Side-chain replacements in a minibinder for peptide chain release factor 1

The target is peptide chain release factor 1 from Flavobacteriales, possibly a single domain of it: MSEALDPRIAKLKERIDAWKSKVEGFEKEYSSNEADAVYGRFDRVENMKKNVARLEEYFNEIQGKAGAEYIQISNQMEAYFISLDISEHKLPLNVLQQDPKGA

The starting design is a 91-residue minibinder: SEEEEEEEEKVDIIPQRLKAIVQKHAHALNNYKNSKKPSKALKKVKKLIKKIIKLLKKKKKKKKVKKLEKAIEKLIEAAEELEEEEAEEAQ

Predicted structure:
């Protein structure tokens, strides 16, 4: 099983791992700066970590799924990927935090 | 059934359509709060994106699929209005 992943599953794993690494980098970058606290970057990074954790949970759930069930979980995962994209675009901005959980 | 098949097909492409709109308008959406008077279309686009993301994150039920379809149709219309406004401002 783990030695020979379906190409679709391998791609999802690659995307999740890339985001996990990127968010860990954001956590280090935005760890102590007073401006980061004012602009809500700490909370946004924490929310991004939760989104990555949800993607990992869905990755486990999607194993062995097919047809409509696969599509259902895949669409849920894509929503989290989109939330991460939005959060990344907002993260370096000097804008008061609106709703980091909503992306 | 024919209705169920149609709903499943539309749901399959919704994340791709949502992603494209988010990417195309990322700059305006990110600067929304700094805008002194964000347009009606931009407000609508932002609101619908949040709604669609929330709907996609939940397991589908027949009622939520219909809400999702309606929301994406409204988002496409609002995005077209936003593009028209941006084109007029560029002139």
């Amino acid at each position: 099983m783990s030695e020979a992943l379906d190409p679709r599953i391998a791609k999802l794993k690659e995307r999740i791992d890339a985001w996990k690494s990127k968010v860990e980098g954001f956590e280090k970058e935005y760890s102590s700066n007073e401006a980061d606290a004012v602009y809500g970057r700490f909370d946004r990074v924490e929310n991004m970590k939760k989104n990555v954790a949800r993607l990992e949970e869905y990755f486990n759930e999607i194993q062995g799924k097919a047809g409509a069930e696969y599509i259902q979980i895949s669409n849920q995962m894509e929503a989290y990927f989109i939330s991460l994209d939005i959060s990344e675009h907002k993260l370096p901005l000097n804008v008061l935090q609106q709703d980091p959980k909503g992306a | 059934s024919e209705e169920e098949e149609e709903e499943e097909e539309k749901v399959d492409i919704i994340p791709q359509r949502l992603k494209a709109i988010v990417q195309k308008h990322a700059h305006a959406l990110n600067n929304y709060k700094n805008s002194k008077k964000p347009s009606k279309a931009l407000k609508k686009v932002k609101k619908l994106i949040k709604k669609i993301i929330k709907l996609l994150k939940k397991k589908k039920k027949k009622k939520k699929v219909k809400k999702l379809e309606k929301a994406i149709e409204k988002l496409i219309e609002a995005a077209e209005e936003l593009e028209e406004e941006e084109a007029e401002e560029a002139q």

The site is mostly helical and runs along the target's Gln72, Asn75, Gln76, Glu78, Ala79, Tyr80, Ile82, Ser83, Ile86 and His89, a mixture of polar and hydrophobic side chains. The binder meets this surface mainly with its first and third helices and the loop that follows the third. Nothing here is measured: the structures are predictions, and every effect on binding is a computed judgement of the predicted interface. Each mutant is made from, and compared with, the parent sequence, meaning the best design up to that point.

1. What does R17K do in the binder's first helix? It weakens the modelled interaction. Neither Arg17 nor the lysine that replaces it keeps a steady contact with the target, and both are positively charged. The one contact that disappears is some way off, between the binder's Lys33 and the target's Gln98. An indirect effect on the binder's shape is possible, but the contacts at position 17 do not explain the result. The parent sequence keeps its arginine.

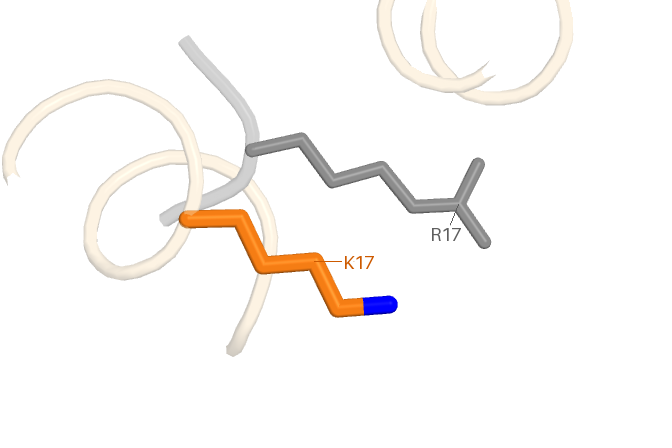
R17K, with the old side chain in gray and the new one in orange; target residues are blue in these close-ups, but none is near enough to appear here. Only one of the repeated predictions is pictured each time, with dashes for its possible hydrogen bonds; only those that persist from model to model count as bonds in the text.

2. How does the binder respond to K60A, in the loop after its third helix? Predicted affinity stays about the same. Lys60 rests against the target's Gln72 and forms a backbone hydrogen bond to it, whereas the much shorter alanine only grazes that residue. Since giving up these contacts costs so little, they probably add little to the interface. With no gain to show, the replacement is not carried forward.

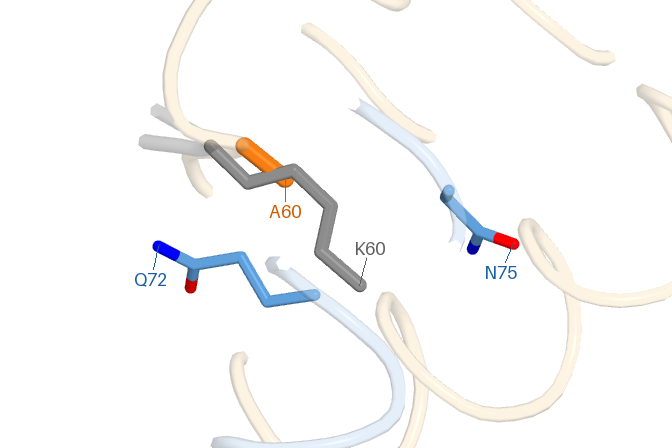
K60A beside the target's Gln72 and Asn75.

3. What follows from K57V in the third helix? The replacement is expected to reduce affinity sharply. The binder's Lys57 forms a backbone hydrogen bond to the target's Gln76, lies across Ala79 and Tyr80, and hydrogen bonds to Ser83. With valine, the prediction cannot place the binder reliably. Lysine offers a long hydrocarbon stem for packing and an amino group for hydrogen bonding, so the likely problem is that valine has neither the reach nor the polar tip. Lys57 stays.

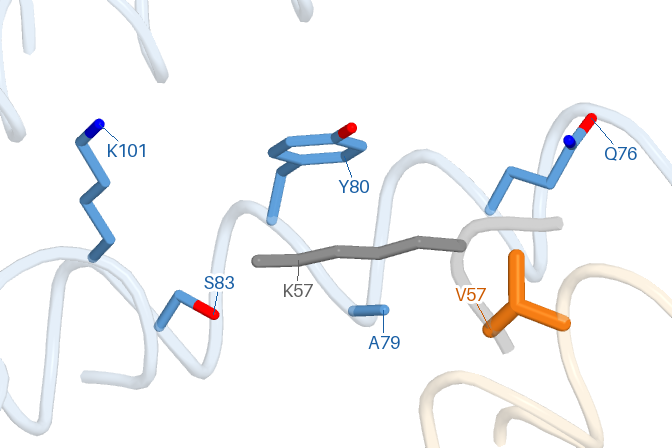
K57V superimposed on the parent complex, with the target's Gln76, Ala79, Tyr80, Ser83 and Lys101.

4. How does I53R, a turn earlier in the same helix, fare? The modelled interaction gets much weaker. The binder's Ile53 sits against the target's Ile82, pairing two hydrophobic side chains, and the arginine mutant has no dependable bound arrangement. A reasonable inference is that this spot favors a compact nonpolar residue, since a charged group is costly to shield from water unless it finds a partner. The mutant is set aside.

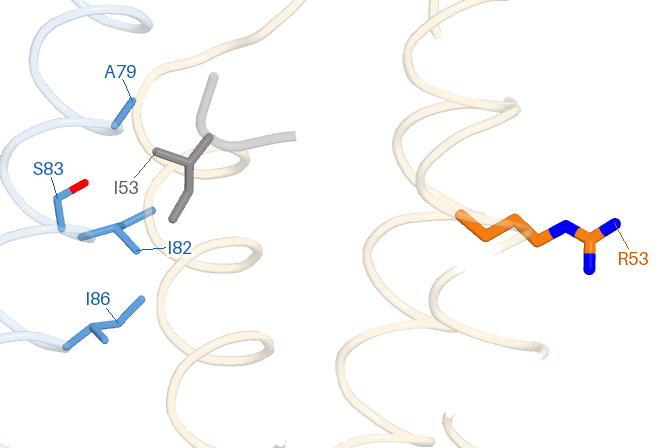
I53R overlaid on the parent complex, near the target's Ala79, Ile82, Ser83 and Ile86.

5. What is the effect of N30K, late in the first helix? Predicted affinity falls steeply. In the parent sequence, Asn30 lies against the target's His89, but with lysine the binder's position on the target becomes uncertain. The replacement adds both length and positive charge close to the target's Arg44 and Lys90, so crowding or repulsion may be responsible. Without a trustworthy structure the two cannot be told apart. Asn30 is retained.

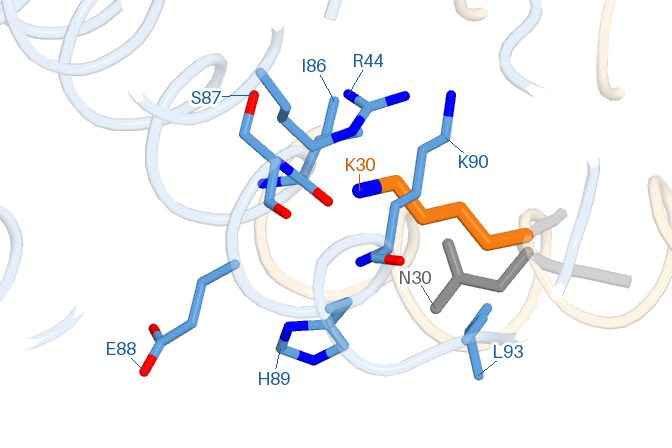
N30K placed on the parent complex, among target residues that include Arg44, Ile86, His89 and Lys90.

6. What happens with K58L, in the loop just past the third helix? A large loss of affinity is predicted. The binder's Lys58 only brushes the target's Gln72 and Gln76, yet the leucine mutant yields no convincing complex. Such faint contacts do not account for so large an effect. Leucine may be a poor neighbor for these polar residues, or it may alter how the loop folds. The parent sequence is unchanged.

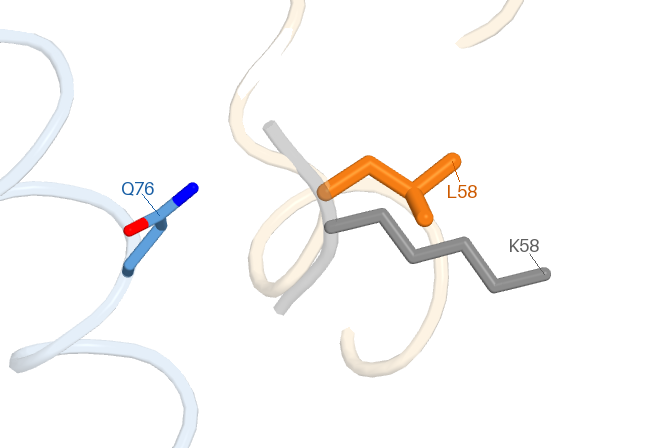
K58L next to the target's Gln76.

7. What does D12Y change in the first helix? It makes the modelled interaction stronger. The binder's Asp12 has only marginal contact with the target's Ile71 and Asn75, while tyrosine settles against Ile71. An uncharged aromatic ring is a more natural partner for isoleucine than a short carboxylate, so the gain may come from the new packing, the removal of the charge, or both. This mutant becomes the parent sequence.

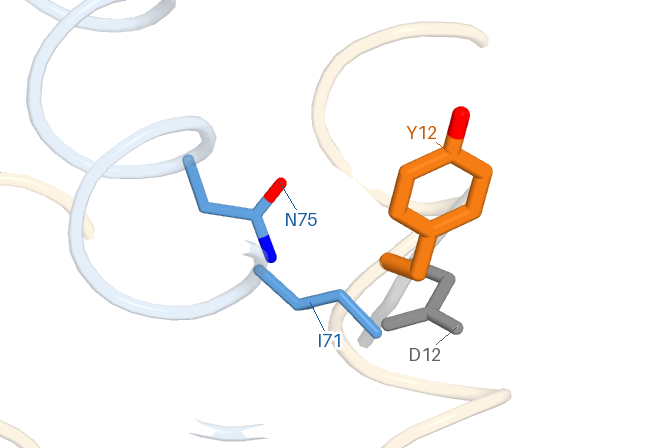
D12Y with the target's Ile71 and Asn75.

8. How does L18F, midway along the first helix, turn out? It is expected to cut affinity severely. The binder's Leu18 lies against the target's Ile82, the same residue that Ile53 meets from the third helix. With phenylalanine, no reliable binding arrangement emerges. Both side chains are hydrophobic, which suggests that shape matters here as well as chemistry: a broad, rigid ring may not fit the space that leucine fills. Leu18 is kept.

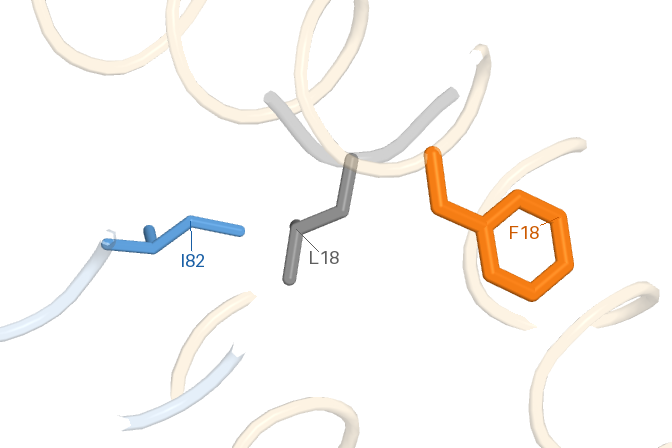
L18F superimposed on the parent complex, beside the target's Ile82.

9. Where does L56Y, in the third helix, leave the binder? Its modelled interaction is far weaker. Leu56 covers the target's Ala79, and the tyrosine mutant cannot be positioned with confidence. Alanine's small side chain lets another helix come close, and leucine's shape may be well matched to that narrow gap. Tyrosine, which is longer and ends in a polar hydroxyl, plausibly disturbs the fit. It is not adopted.

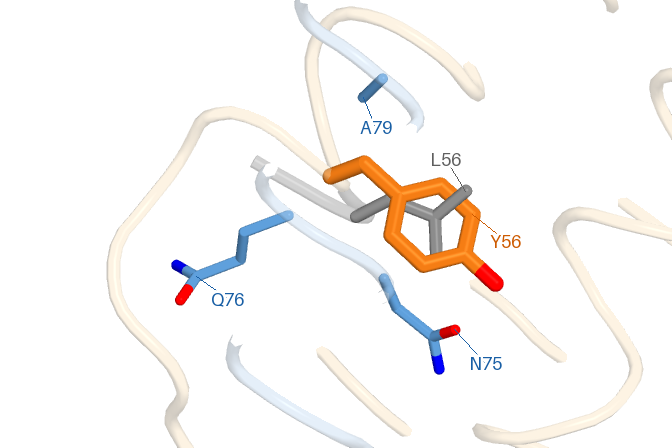
L56Y near the target's Asn75, Gln76 and Ala79.

10. What comes of V11K in the first helix? Expected affinity drops a long way. The binder's Val11 makes a backbone hydrogen bond to the target's Asn75, and with lysine the prediction no longer settles on a credible complex. A backbone bond needs no particular side chain, but it does need a close approach. A long, charged residue may hinder that approach where a short, neutral one allows it. The parent sequence stands.

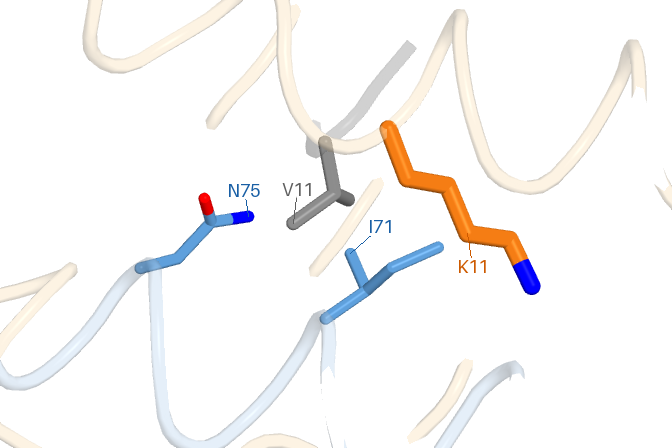
V11K overlaid on the parent complex, with the target's Ile71 and Asn75.

11. What do K46T in the third helix and K59H in the following loop do together? The pair greatly weakens the modelled interaction. The binder's Lys46 hydrogen bonds to the target's Gln98, while threonine makes no lasting contact. Lys59 skims the target's Glu61, Gln72 and Gln76, and histidine skims only the two glutamines. The binder also shifts on the target. The lost hydrogen bond or the reduced positive charge could contribute, but neither replacement is tested alone, so the loss cannot be assigned to one. Both are dropped.

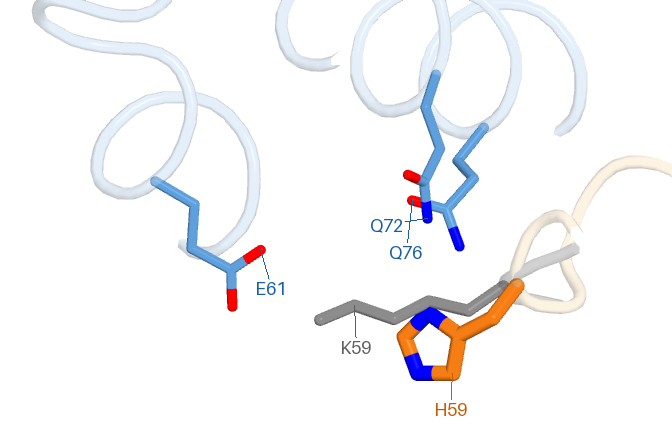
The K59H replacement with the target's Glu61, Gln72 and Gln76.

12. How do the neighboring replacements L56I and K57M work out? Together they are predicted to lower affinity drastically. In the parent sequence, Leu56 and Lys57 both lie on the target's Ala79, and Lys57 also engages Gln76, Tyr80 and Ser83. The double mutant has no well-defined place on the target. Isoleucine matches leucine's size but branches closer to the backbone, and methionine keeps much of lysine's length but lacks the amino group. Either change could be responsible, and neither is kept.

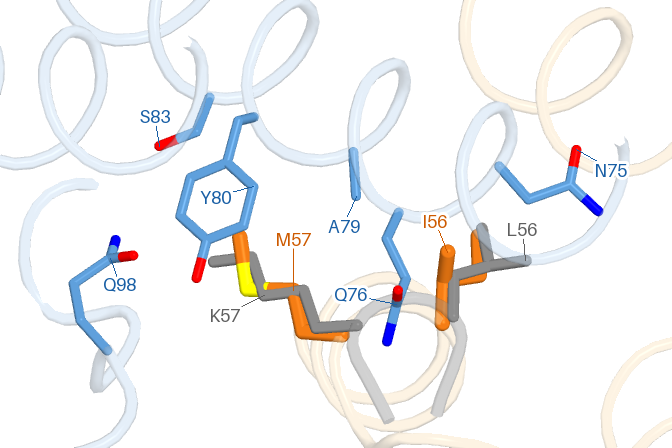
L56I and K57M among target residues that include Gln76, Ala79, Tyr80 and Ser83.

13. What does K57V do now that the parent sequence carries Tyr12? The modelled interaction again becomes much weaker. The binder's Lys57 still spans the target's Gln76, Ala79, Tyr80 and Ser83, and valine again leaves the complex unresolved. The same result in two backgrounds supports the inference that this position needs a long side chain with a polar end. The lysine remains.

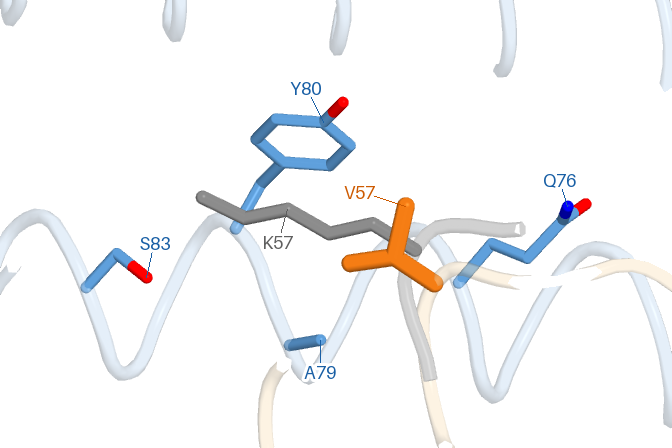
K57V in the Tyr12 background, with the target's Gln76, Ala79, Tyr80 and Ser83.

14. What is the result of combining V11T and P15V in the first helix? The combination is expected to enhance affinity. Thr11 rests against the target's Asn75, where Val11 made a backbone hydrogen bond, and Val15 lies on Asn75 and Glu78 just as Pro15 did. The binder's Glu8 now meets Ile71 and Gln72 and makes a backbone hydrogen bond to Asn75, while Tyr12 loses its packing on Ile71. Proline tends to kink a helix, so removing it may let this segment lie differently on the target, and threonine adds polarity while staying small. Their separate contributions are unknown, and both enter the parent sequence.

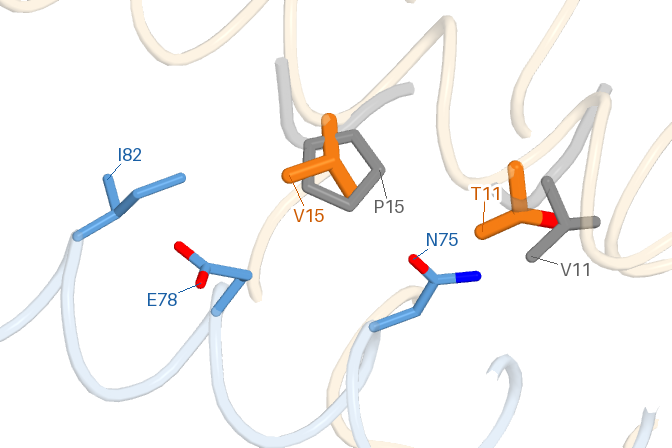
V11T and P15V with the target's Asn75, Glu78 and Ile82.

15. How do E5R and E8L, near the start of the first helix, affect the design? Predicted affinity goes down. The binder's Glu5 lightly touches the target's Ala68 and Ile71, whereas arginine holds no consistent contact. Glu8 lies against Ile71 and Gln72 and bonds to Asn75 through both backbone and side chain. Leucine instead lies against Ala68 and Gln72, with neither hydrogen bond. Losing those bonds is a plausible cause, although the charge reversal at position 5 may also matter. Both glutamates stay.

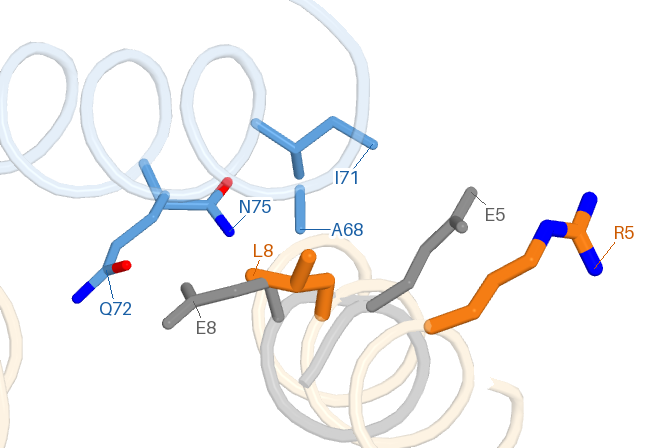
E5R and E8L alongside the target's Ala68, Ile71, Gln72 and Asn75.

16. What about E8Q on its own? The modelled interaction is essentially unchanged. Glutamine reproduces the contacts of the binder's Glu8, resting on the target's Ile71 and Gln72 and keeping both hydrogen bonds to Asn75. The two side chains are almost the same shape, so reach and hydrogen bonding seem to count for more here than negative charge. The parent sequence keeps Glu8.

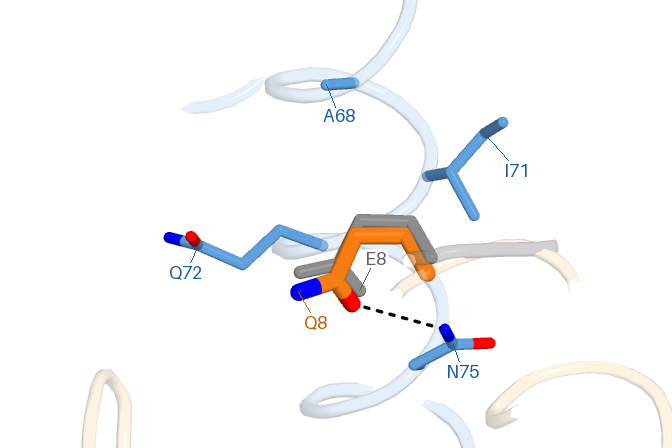
E8Q with the target's Ala68, Ile71, Gln72 and Asn75.

17. What does Y12T do in the first helix? It strengthens the modelled interaction. In the current parent sequence, Tyr12 no longer lies on the target's Ile71 and makes only glancing contact with Asn75. Threonine forms a hydrogen bond to Asn75, and the binder's Glu5 also comes to rest against the target's Gly67. Tyrosine improved on aspartate in the earlier setting, but with the neighboring residues changed, a hydroxyl close to the backbone appears better placed than a large ring. Thr12 is carried forward.

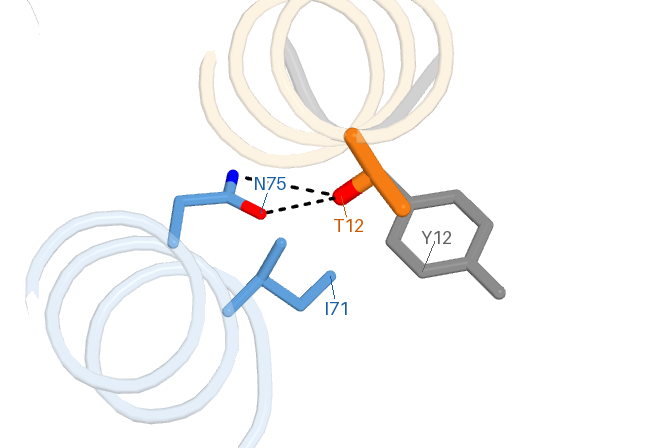
Y12T beside the target's Ile71 and Asn75.

18. How does I53Q play out in the third helix? It is expected to reduce affinity. Like the binder's Ile53, glutamine lies against the target's Ile82, and it adds hydrogen bonds to Ser83 and to the backbone of Ala79. Those bonds may not repay the cost of pulling an amide out of water and giving up a fully hydrophobic contact. That reading also fits the larger predicted loss with charged arginine at this position. Ile53 is retained.

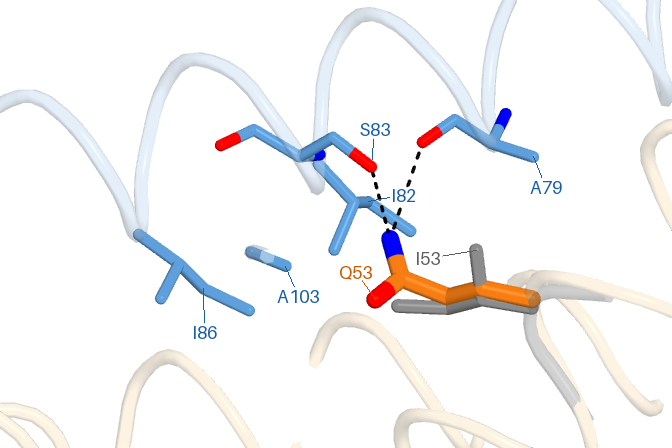
I53Q among target residues that include Ala79, Ile82, Ser83 and Ile86.

19. What is the outcome of L18D in the first helix? The modelled interaction gets far weaker. The binder's Leu18 presses on the target's Ile82, and the aspartate mutant gives no reliable complex. Aspartate branches much as leucine does, but it is shorter and would put a negative charge against a hydrophobic surface. Taken with the phenylalanine result, this suggests that the position needs both nonpolar character and roughly leucine's size. The replacement is not kept.

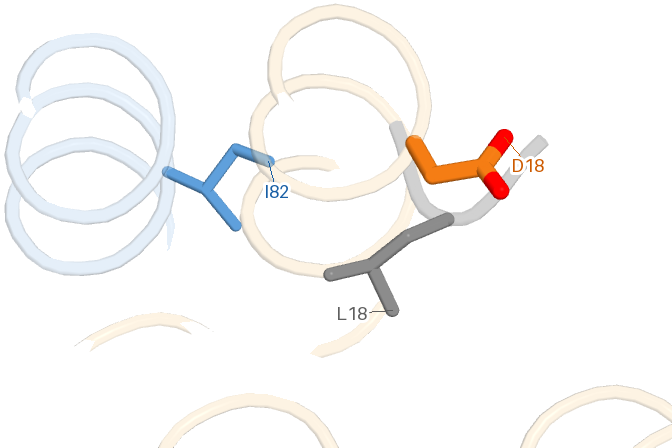
L18D overlaid on the parent complex, next to the target's Ile82.

The best design overall is the mutant from trial 17, which differs from the start by V11T, D12T and P15V. Its predicted interaction is far stronger than that of the starting design, and its interface is modelled with confidence.

Its sequence is: SEEEEEEEEKTTIIVQRLKAIVQKHAHALNNYKNSKKPSKALKKVKKLIKKIIKLLKKKKKKKKVKKLEKAIEKLIEAAEELEEEEAEEAQ

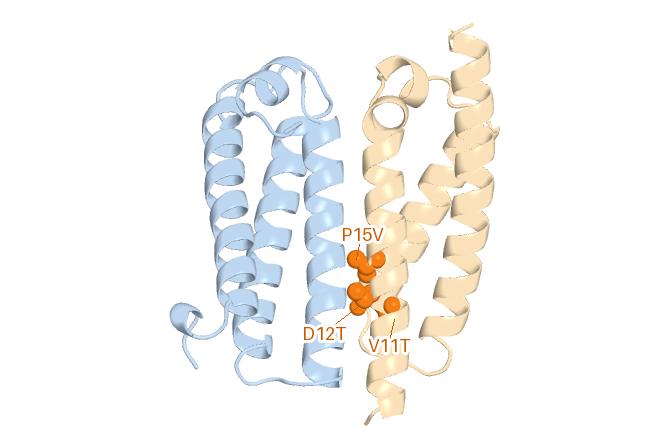
The whole final complex, with the target in pale blue, the binder in pale orange and the side chains that differ from the start as orange spheres.

What, then, does this target want from a binder? Around the target's Ile82 and Ala79, the predictions favor medium-sized aliphatic side chains: the binder's Leu18 and Ile53 on the first, and Leu56 on the second. They also favor a long residue with a polar tip at position 57, where lysine reaches across to Ser83, and asparagine over lysine at position 30, beside the target's His89. The binder's Val22 meets Ile86, and its Lys19 lies on Ile82 and forms a salt bridge with Glu78 despite the target's Arg15 nearby, though neither position is varied here.

Every predicted gain comes from the part of the first helix that faces the target's Asn75. There the models prefer glutamate or glutamine at binder position 8, a small hydrogen-bonding threonine at 12, and the pairing of Thr11 with Val15 in place of valine and proline.

The predictions argue against aromatic rings at binder positions 18 and 56, polar or charged residues at 18 and 53, lysine at 11 and valine at 57. They also counsel care with residues that seem peripheral: Lys60 can become alanine with little effect, but R17K lowers predicted affinity, and K58L lowers it greatly.